# A nanobody against a Patescibacteria DED domain-containing protein

The nanobody covers a surface of strands, loops and helices on a DED domain-containing protein from the Patescibacteria group. Aromatic and aliphatic side chains lie there among acidic and basic ones. All structures and binding effects described here are computed, not measured.

Target sequence: MGEISILTKEQKILLDLITKDPILSSEFYFTGGTALSEFYLHHRYSDDLDFFSLKEVDQQIIFTIMTEFGRKTGFTFNSNFREVVYRFQIAFPGKEPVKVDFGYYPYKLIEAGTKINGMRVDSLRDIATNKLFTVNQRKDVKDFVDLYFLLDDKYTFWDLLYGLEDKFSKVDIDLVLLAEDFLNVDNFTVLPRMIKLLKLPDLQKFFRKLAIEVAKRGVED

Starting nanobody: QVQLVESGGALVQPGGSLRLSCAASGFTFSIYAFRWYRQAPGKEREWVAYIDPGGKITSYEDSVKGRFTISRDDARNTVYLQMNSLKPEDTAVYYCAKVAWFFGSDEVDSWGQGTQVTVSS

In silico complex, binder last:
């Protein structure tokens, strides 16, 4: 509550518009790295607004709503729908673009989220579980940074692994391959814009150590 | 080392059926999404079908909806494309692609070598 907001003015405008729209606010919940930092960790700045729904995305309805938001506030946008995600690249005059994603994510929530200022926000437990999932795939330094802070103070690696199995009924994670994925941390040269103190070598040391621990468990089994 | 190996491409008559396979190794299969792409001679590679990590979400290019079905067998680390009611315009090299399961990822992480499908009388 007393933490400084990480959101830009433009992100706050968009979040407020979405929160107040009865269709978007009833169908979507706010999640991802921006929700993680704004509501839970306060550890870094974050650029994207990510919204998930348990129901398929209705492109026409969302396009109509976003067009009306732009008319009211003066932004324009380009949009793209692929598979399950409707992405908006939003341009306020004279400002950096804001990415807003609306995605179909029909996987059960481990824990009920909460409402904050009328917005449905994903639980810390579900965001953290999703971060373990994404760190294996995207090779994005932001995912490693997020997982570092989650594992430092909030969850064990094994808590998150069990969460994946609860959330995704047929996940079969090869621990040796997962350990190899953690070593992708060595490929990064720049951290995101940090709020909490973190040095890149310390991030790398953490994941090298974790990789060894996880690999040892994988070989023993 | 990530490997994707497509097989099952053949010459078939219009109206025929064919099943493509994509055998995967070198990564945790169960956490990745997969796509099929195809490339006709002289054309750009184009998306055909998508399947998420749980096999719960599938999607298709409009021209193949109702005719093609993507599936996966996580026990065998294999992705399939069942192609029915084949048309000459389906003639192409078909590629399996490993993609990150996450919103907004347009990038293919890895490609297979492709398998040729030819539909002609």
């Amino acid at each position: 509550m007393g933490e400084i907001s990480i959101l830009t003015k433009e992100q706050k405008i968009l979040l407020d518009l979405i929160t107040k729209d009865p269709i978007l606010s009833s169908e979507f919940y706010f999640t991802g790295g921006t929700a993680l930092s704004e509501f839970y960790l306060h550890h870094r700045y974050s650029d994207d607004l990510d919204f998930f729904s348990l129901k398929e995305v209705d492109q026409q309805i969302i396009f109509t709503i976003m067009t009306e938001f732009g008319r009211k506030t003066g932004f324009t946008f380009n949009s793209n729908f692929r598979e399950v995600v409707y992405r908006f690249q939003i341009a306020f005059p004279g400002k950096e673009p804001v990415k807003v994603d609306f995605g179909y994510y029909p996987y059960k929530l481990i824990e009920a989220g909460t409402k904050i200022n009328g917005m449905r926000v994903d639980s810390l437990r579900d965001i953290a579980t999703n971060k373990l999932f994404t760190v294996n795939q995207r090779k994005d330094v932001k995912d490693f940074v997020d997982l570092y802070f989650l594992l430092d103070d909030k969850y064990t690696f094994w808590d998150l692994l069990y969460g994946l199995e609860d959330k995704f009924s047929k996940v079969d994670i090869d621990l040796v391959l997962l350990a190899e994925d953690f070593l992708n941390v060595d490929n990064f040269t720049v951290l995101p814009r940090m709020i909490k103190l973190l040095k890149l070598p310390d991030l790398q040391k953490f994941f090298r150590k974790l990789a060894i621990e996880v690999a040892k468990r994988g070989v023993e089994d | 080392q990530v490997q994707l190996v497509e097989s099952g491409g053949a010459l078939v008559q219009p109206g025929g059926s064919l099943r493509l396979s994509c055998a995967a190794s070198g990564f945790t299969f169960s956490i990745y999404a997969f796509r099929w792409y195809r490339q006709a001679p002289g054309k750009e590679r184009e998306w055909v079908a998508y399947i998420d990590p749980g096999g719960k979400i599938t999607s298709y290019e409009d021209s193949v909806k109702g005719r093609f079905t993507i599936s996966r067998d996580d026990a065998r680390n294999t992705v399939y494309l069942q192609m029915n009611s084949l048309k000459p315009e389906d003639t192409a090299v078909y590629y399996c692609a490993k993609v990150a399961w996450f919103f907004g990822s347009d990038e293919v992480d890895s490609w297979g070598q492709g398998t040729q499908v030819t539909v002609s009388s």

Numbering runs sequentially along each chain, without an antibody scheme. Each design is made from, and compared with, the best so far, called the parent sequence.

## CDR1 beside target Glu83

R35H replaces binder Arg35, which forms a salt bridge with target Glu83 while lying near the like-charged target Arg82. The design is predicted to bind worse. Histidine still touches Glu83, but it is shorter and mostly neutral, and the lost charge pair is the likely cost.

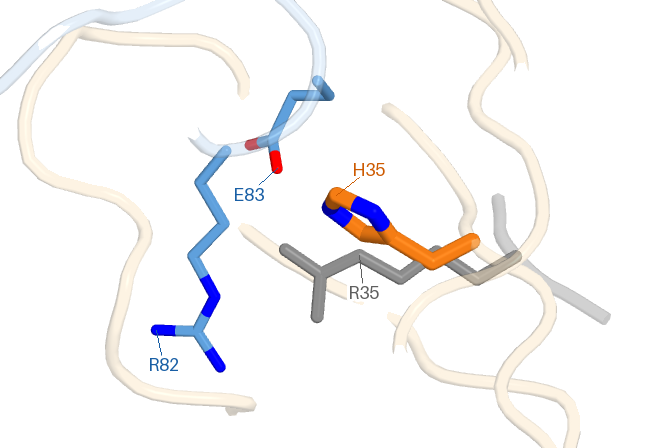
R35H beside target Arg82 and Glu83, with the old side chain gray, the new one orange and target residues blue. Dashes in these pictures mark polar contacts in a single prediction; the discussion ignores those that don't recur across predictions.

R35Y exchanges the same salt-bridging arginine for tyrosine. This is expected to hurt. Tyr35 finds no lasting partner, and although binder Trp101 and Phe102 add contacts, binder Gly104 loses its hydrogen bond to target Arg87. The extra packing apparently cannot replace the polar interactions.

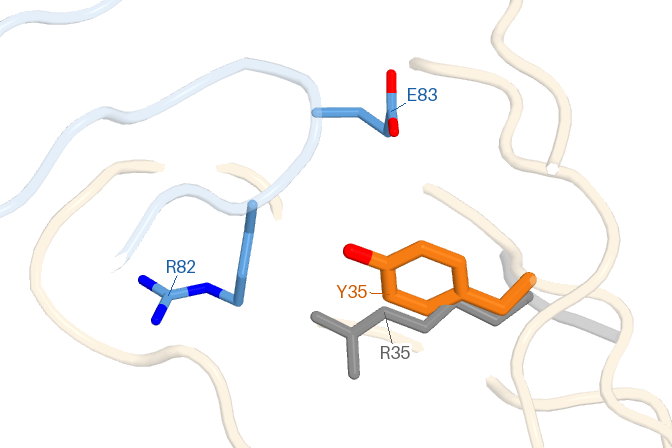
R35Y with target Arg82 and Glu83.

## CDR3 at the target's strands

G104K and D106Y come together. Binder Gly104 hydrogen-bonds through its backbone to target Arg87, and binder Asp106 pairs with target Arg82. Predicted binding is about the same, so neither is kept. Lys104 forms salt bridges with target Asp48 and Asp50, while Tyr106 rests against Arg82. Gains and losses may cancel, but the two effects cannot be separated.

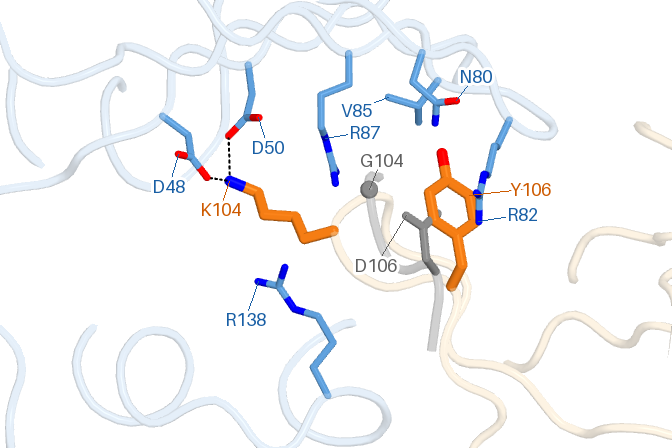
G104K and D106Y among target Asp48, Asp50, Arg82 and Arg87.

## Around target Tyr107

The next design combines G54Q in CDR2 with W101F in CDR3. Binder Gly54 only grazes target Tyr107, while binder Trp101 lies against target Tyr105, Tyr107 and Phe133, its backbone bonded to target Gln137. The pair is predicted to bind far better and becomes the parent sequence.

Gln54 reaches target Tyr107, Phe168 and Lys170, and hydrogen-bonds to the Ser169 side chain and the backbones of Ser169 and Lys170. Phe101 keeps both tyrosine contacts and the backbone bond. An amide gripping the target loop is a plausible source of the gain, though neither substitution is tested alone.

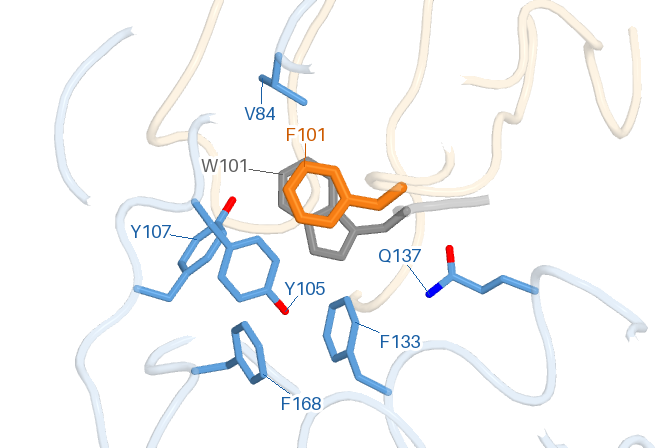
W101F among target Tyr105, Tyr107, Phe133 and Gln137.

## Contacts with target Arg82, Glu83 and Phe133

Y50R changes a CDR2 tyrosine that leans on target Glu83. The substitution is expected to hurt. Arg50 adds a salt bridge to Glu83, while binder Gln54 loses its packing against target Lys170. With binder Arg35 and target Arg82 nearby, another positive charge may cost more than it returns.

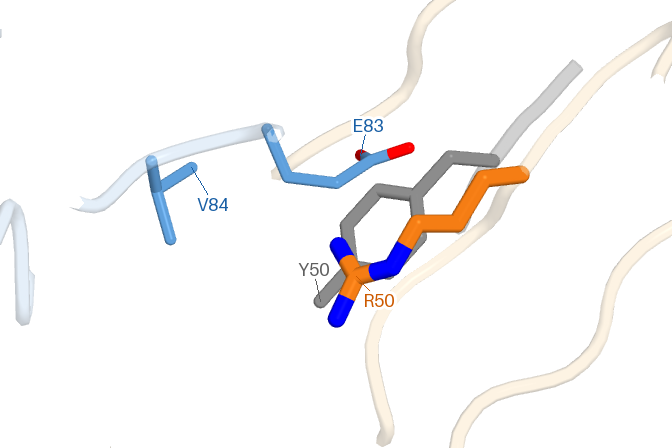
Y50R beside target Glu83 and Val84.

In CDR1, I31N replaces an isoleucine that touches target Phe133 and Gln137. The prediction hardly moves, and the parent sequence stays. Asn31 retains the backbone bond to Gln137 and trades packing for a hydrogen bond to the backbone of target Asp172. Binder Thr28 and Ser30 change partners too, suggesting an adaptable edge.

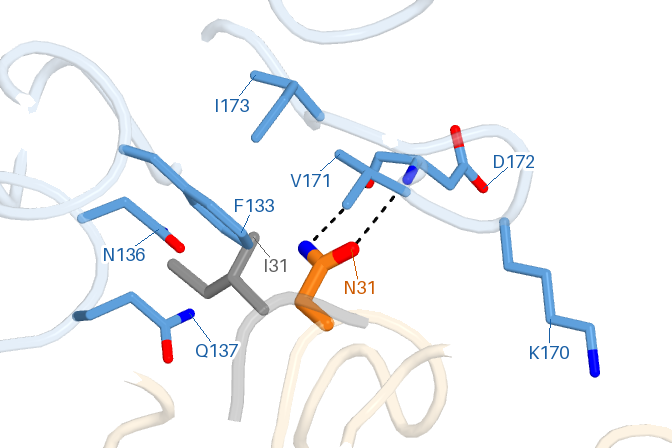
I31N near target Phe133, Gln137 and Asp172.

D106A removes the CDR3 carboxylate that pairs with target Arg82. It is expected neither to help nor to hurt, and is not carried forward. Ala106 still touches Arg82, so this salt bridge seems to contribute little.

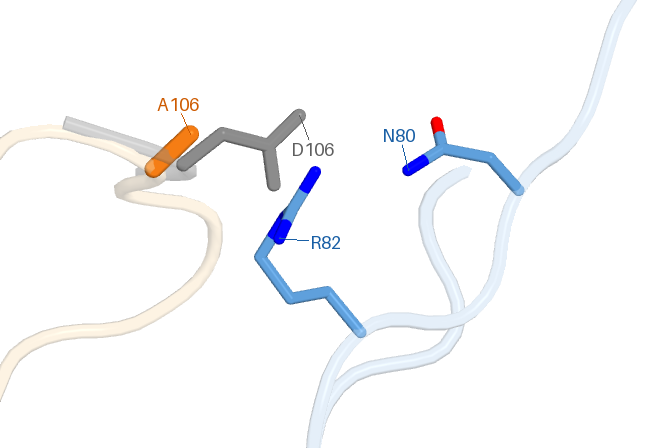
D106A with target Asn80 and Arg82.

R35Q puts a neutral amide in place of the binder arginine paired with target Glu83. Worse binding is predicted. Gln35 does hydrogen-bond to Glu83, which suggests that polarity without charge is insufficient here.

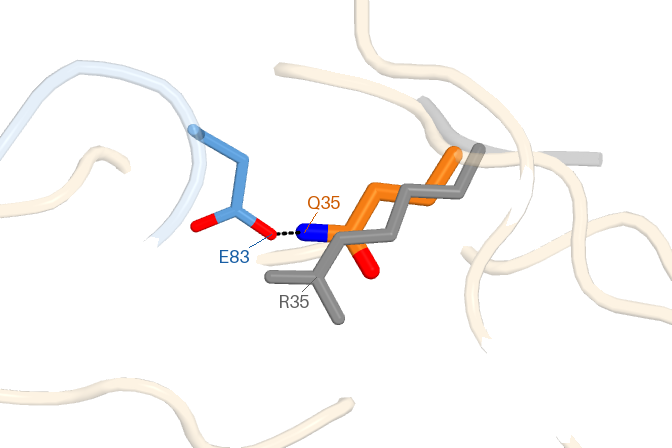
R35Q facing target Glu83.

## The patch from target Phe52 to Glu83

F102Y and F103I alter neighbouring CDR3 rings. In this model of the parent sequence, binder Phe102 covers target Phe52, Val85, Gly103 and Tyr105, while binder Phe103 meets target Arg138. The design is predicted to bind about as well and is set aside. The positions swap roles: Tyr102 faces target Thr134 and Arg138, and Ile103 contacts target Phe52, Val85 and Asp101. The hydrophobic patch stays covered, perhaps explaining the tie.

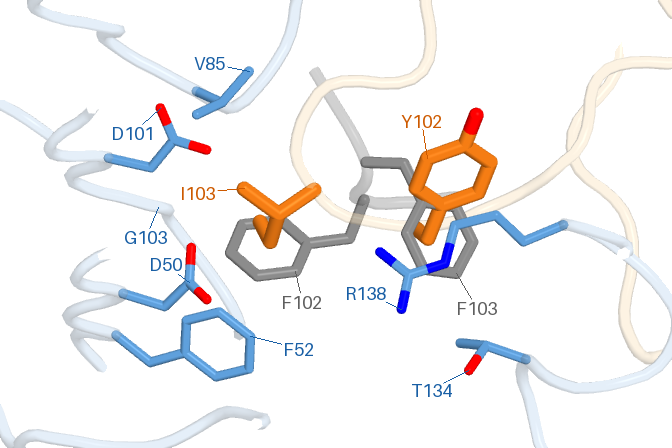
F102Y and F103I with target Phe52, Val85, Thr134 and Arg138.

S59V replaces a CDR2 serine that scarcely reaches target Glu83. This is expected to help, and Val59 joins the parent sequence. Valine sits against Glu83, and binder Phe101 picks up target Phe133. The branched side chain probably fills space along the glutamate's nonpolar stem without adding charge.

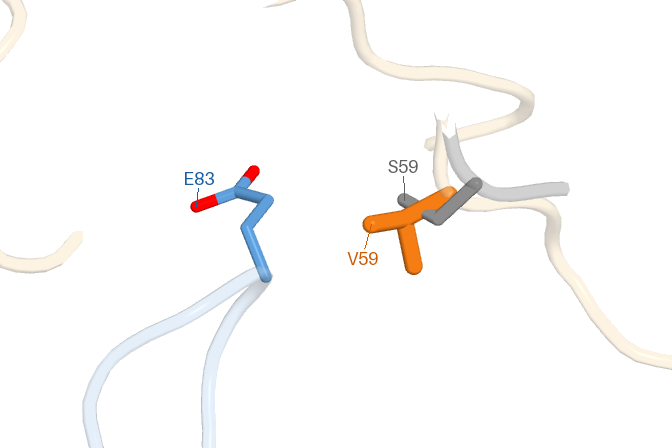
S59V next to target Glu83.

F103L changes binder Phe103, which in the updated parent sequence lies over target Phe52, Val85 and Gly103, its backbone bonded to target Arg87. Predicted binding is essentially unchanged, so phenylalanine stays. Leucine lacks the backbone bond but covers the same patch, implying that this position needs no aromatic ring.

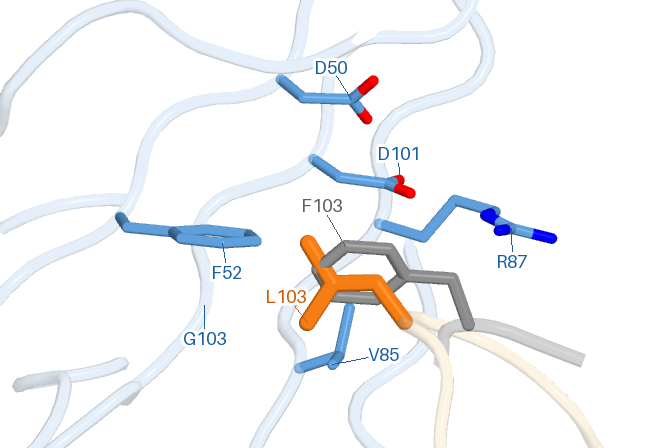
F103L among target Phe52, Val85, Arg87 and Gly103.

## CDR2 against target Val84, Tyr104 and Pro106

I57L moves the branch point of binder Ile57, which nestles against target Val84, Tyr104 and Pro106. The design is predicted to bind worse. Leucine touches the same residues, so the contacts do not explain the result.

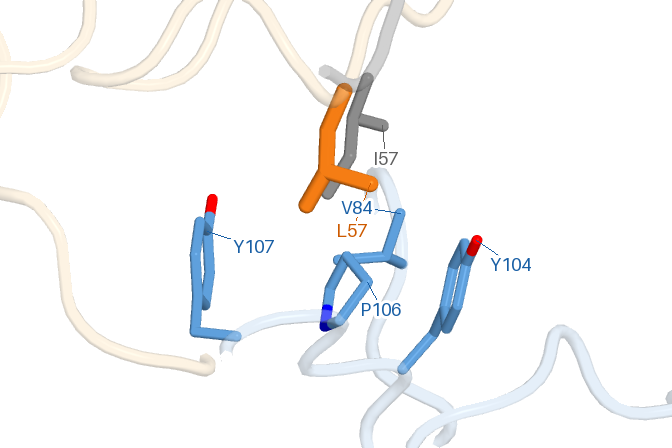
I57L against target Val84, Tyr104 and Pro106.

I57F offers those same target residues a ring in place of the isoleucine. No clear change in binding is expected, and Ile57 remains. Phe57 keeps the same partners, although binder Gln54 loses its bond to the side chain of target Ser169. Since a larger residue is tolerated, leucine's difficulty is probably not bulk.

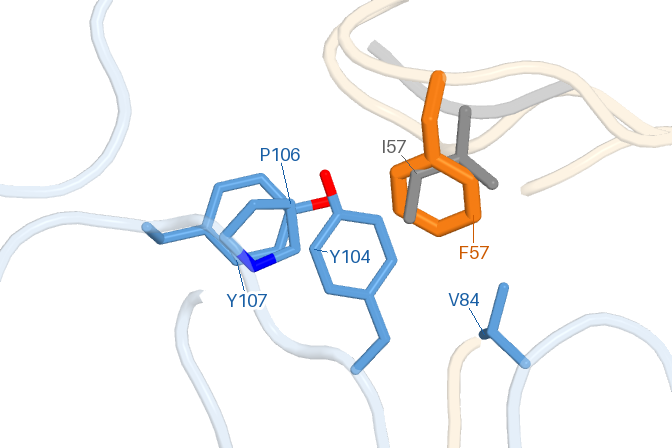
I57F against target Val84, Tyr104 and Pro106.

## CDR3 along target Arg87

F103I, now on its own, replaces the binder ring lying over target Phe52, Val85 and Gly103. Better binding is predicted, and this design becomes the parent sequence. Ile103 keeps only the backbone bond to target Arg87, while binder Phe102 spreads onto target Val84, Val85 and Gly103. The benefit may be indirect, with isoleucine making room for its neighbour. The earlier design containing Ile103 had tyrosine at 102 and also lacked Val59.

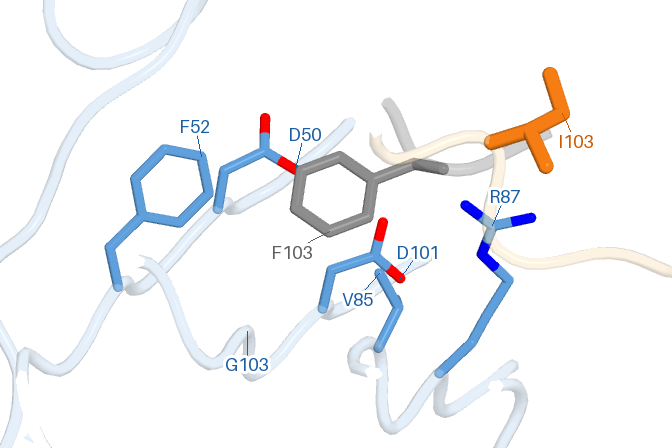
F103I with target Phe52, Val85, Arg87 and Gly103.

G104W adds a large ring at binder Gly104, whose backbone bonds to target Arg87. It is expected to hurt. Trp104 touches target Asn80, Val85 and Arg87, but the hydrogen bond disappears and binder Phe102 leaves target Val84, Val85 and Gly103. The indole likely disturbs how the loop sits.

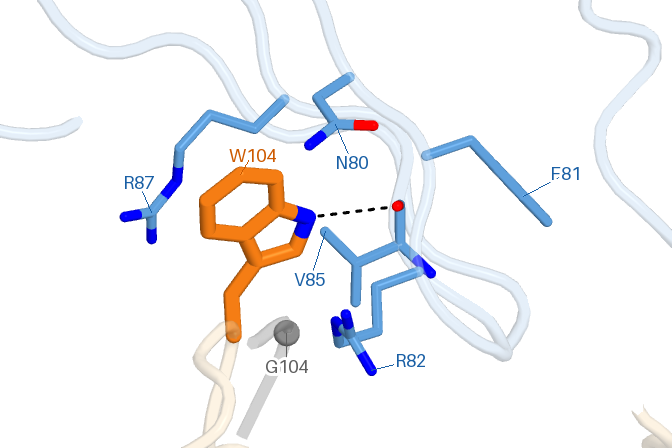
G104W near target Asn80, Val85 and Arg87.

## Facing target Glu83 and Gln137

R35P substitutes proline for the binder arginine that bridges to target Glu83. The design is predicted to bind far worse. Pro35 makes no stable contact with the target. Beyond removing the charge, proline lacks a backbone NH and may distort the nanobody's local structure.

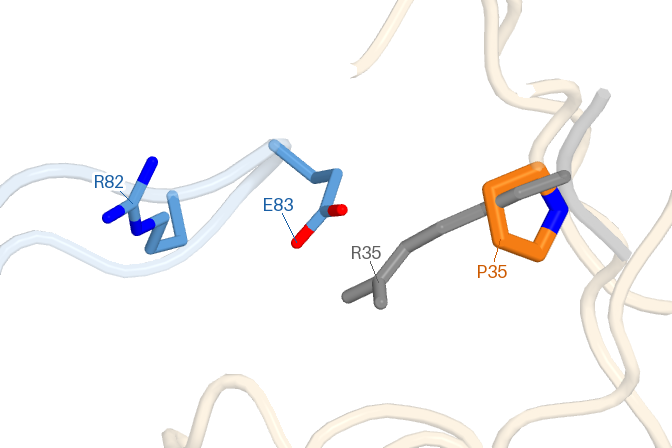
R35P with target Arg82 and Glu83.

A100V enlarges a CDR3 alanine that rests on target Gln137. This is expected to hurt. Val100 also reaches target Arg138, but binder Phe102 turns toward that arginine and leaves target Phe52, Val84 and Val85, with binder Ile103 partly filling in. Displacement of Phe102 is a plausible cause.

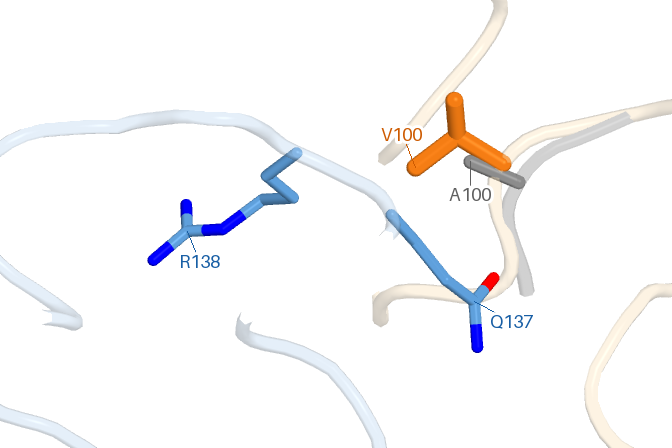
A100V beside target Gln137 and Arg138.

## The whole interface

The best design carries G54Q, S59V, W101F and F103I. It is predicted to bind far better than the starting nanobody, and its interface is modelled with confidence.

Final nanobody: QVQLVESGGALVQPGGSLRLSCAASGFTFSIYAFRWYRQAPGKEREWVAYIDPQGKITVYEDSVKGRFTISRDDARNTVYLQMNSLKPEDTAVYYCAKVAFFIGSDEVDSWGQGTQVTVSS

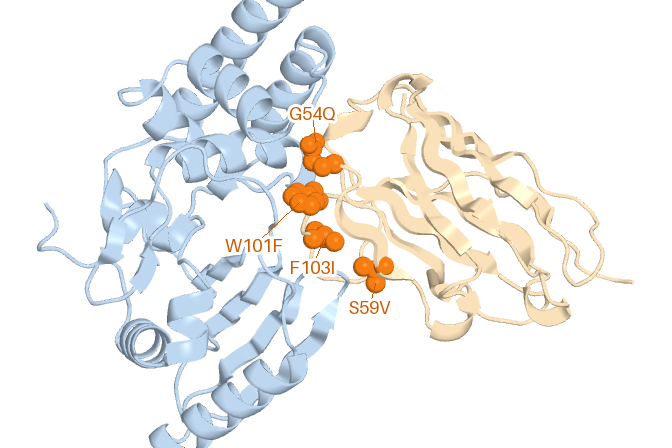
The final complex, with the target pale blue, the binder pale orange and side chains that differ from the start as orange spheres.

The predictions favor a binder that meets target Glu83 with Arg35 and flanks it with uncharged Tyr50 and Val59. They favor binder Gln54 together with Phe101, an amide for the target's Ser169 loop and a ring for its Tyr105 and Tyr107. The target's hydrophobic patch around Phe52 and Val85 is best served by binder Phe102, with Ile103 and Gly104 bonding to target Arg87 through their backbones. Binder position 57 takes isoleucine or phenylalanine, while 31 tolerates asparagine and 106 alanine.

The predictions argue against replacing binder Arg35, especially with proline, and against arginine at 50, leucine at 57, valine at 100 or tryptophan at 104. A new contact is not enough for a predicted gain, particularly when it draws binder Phe102 away from its patch.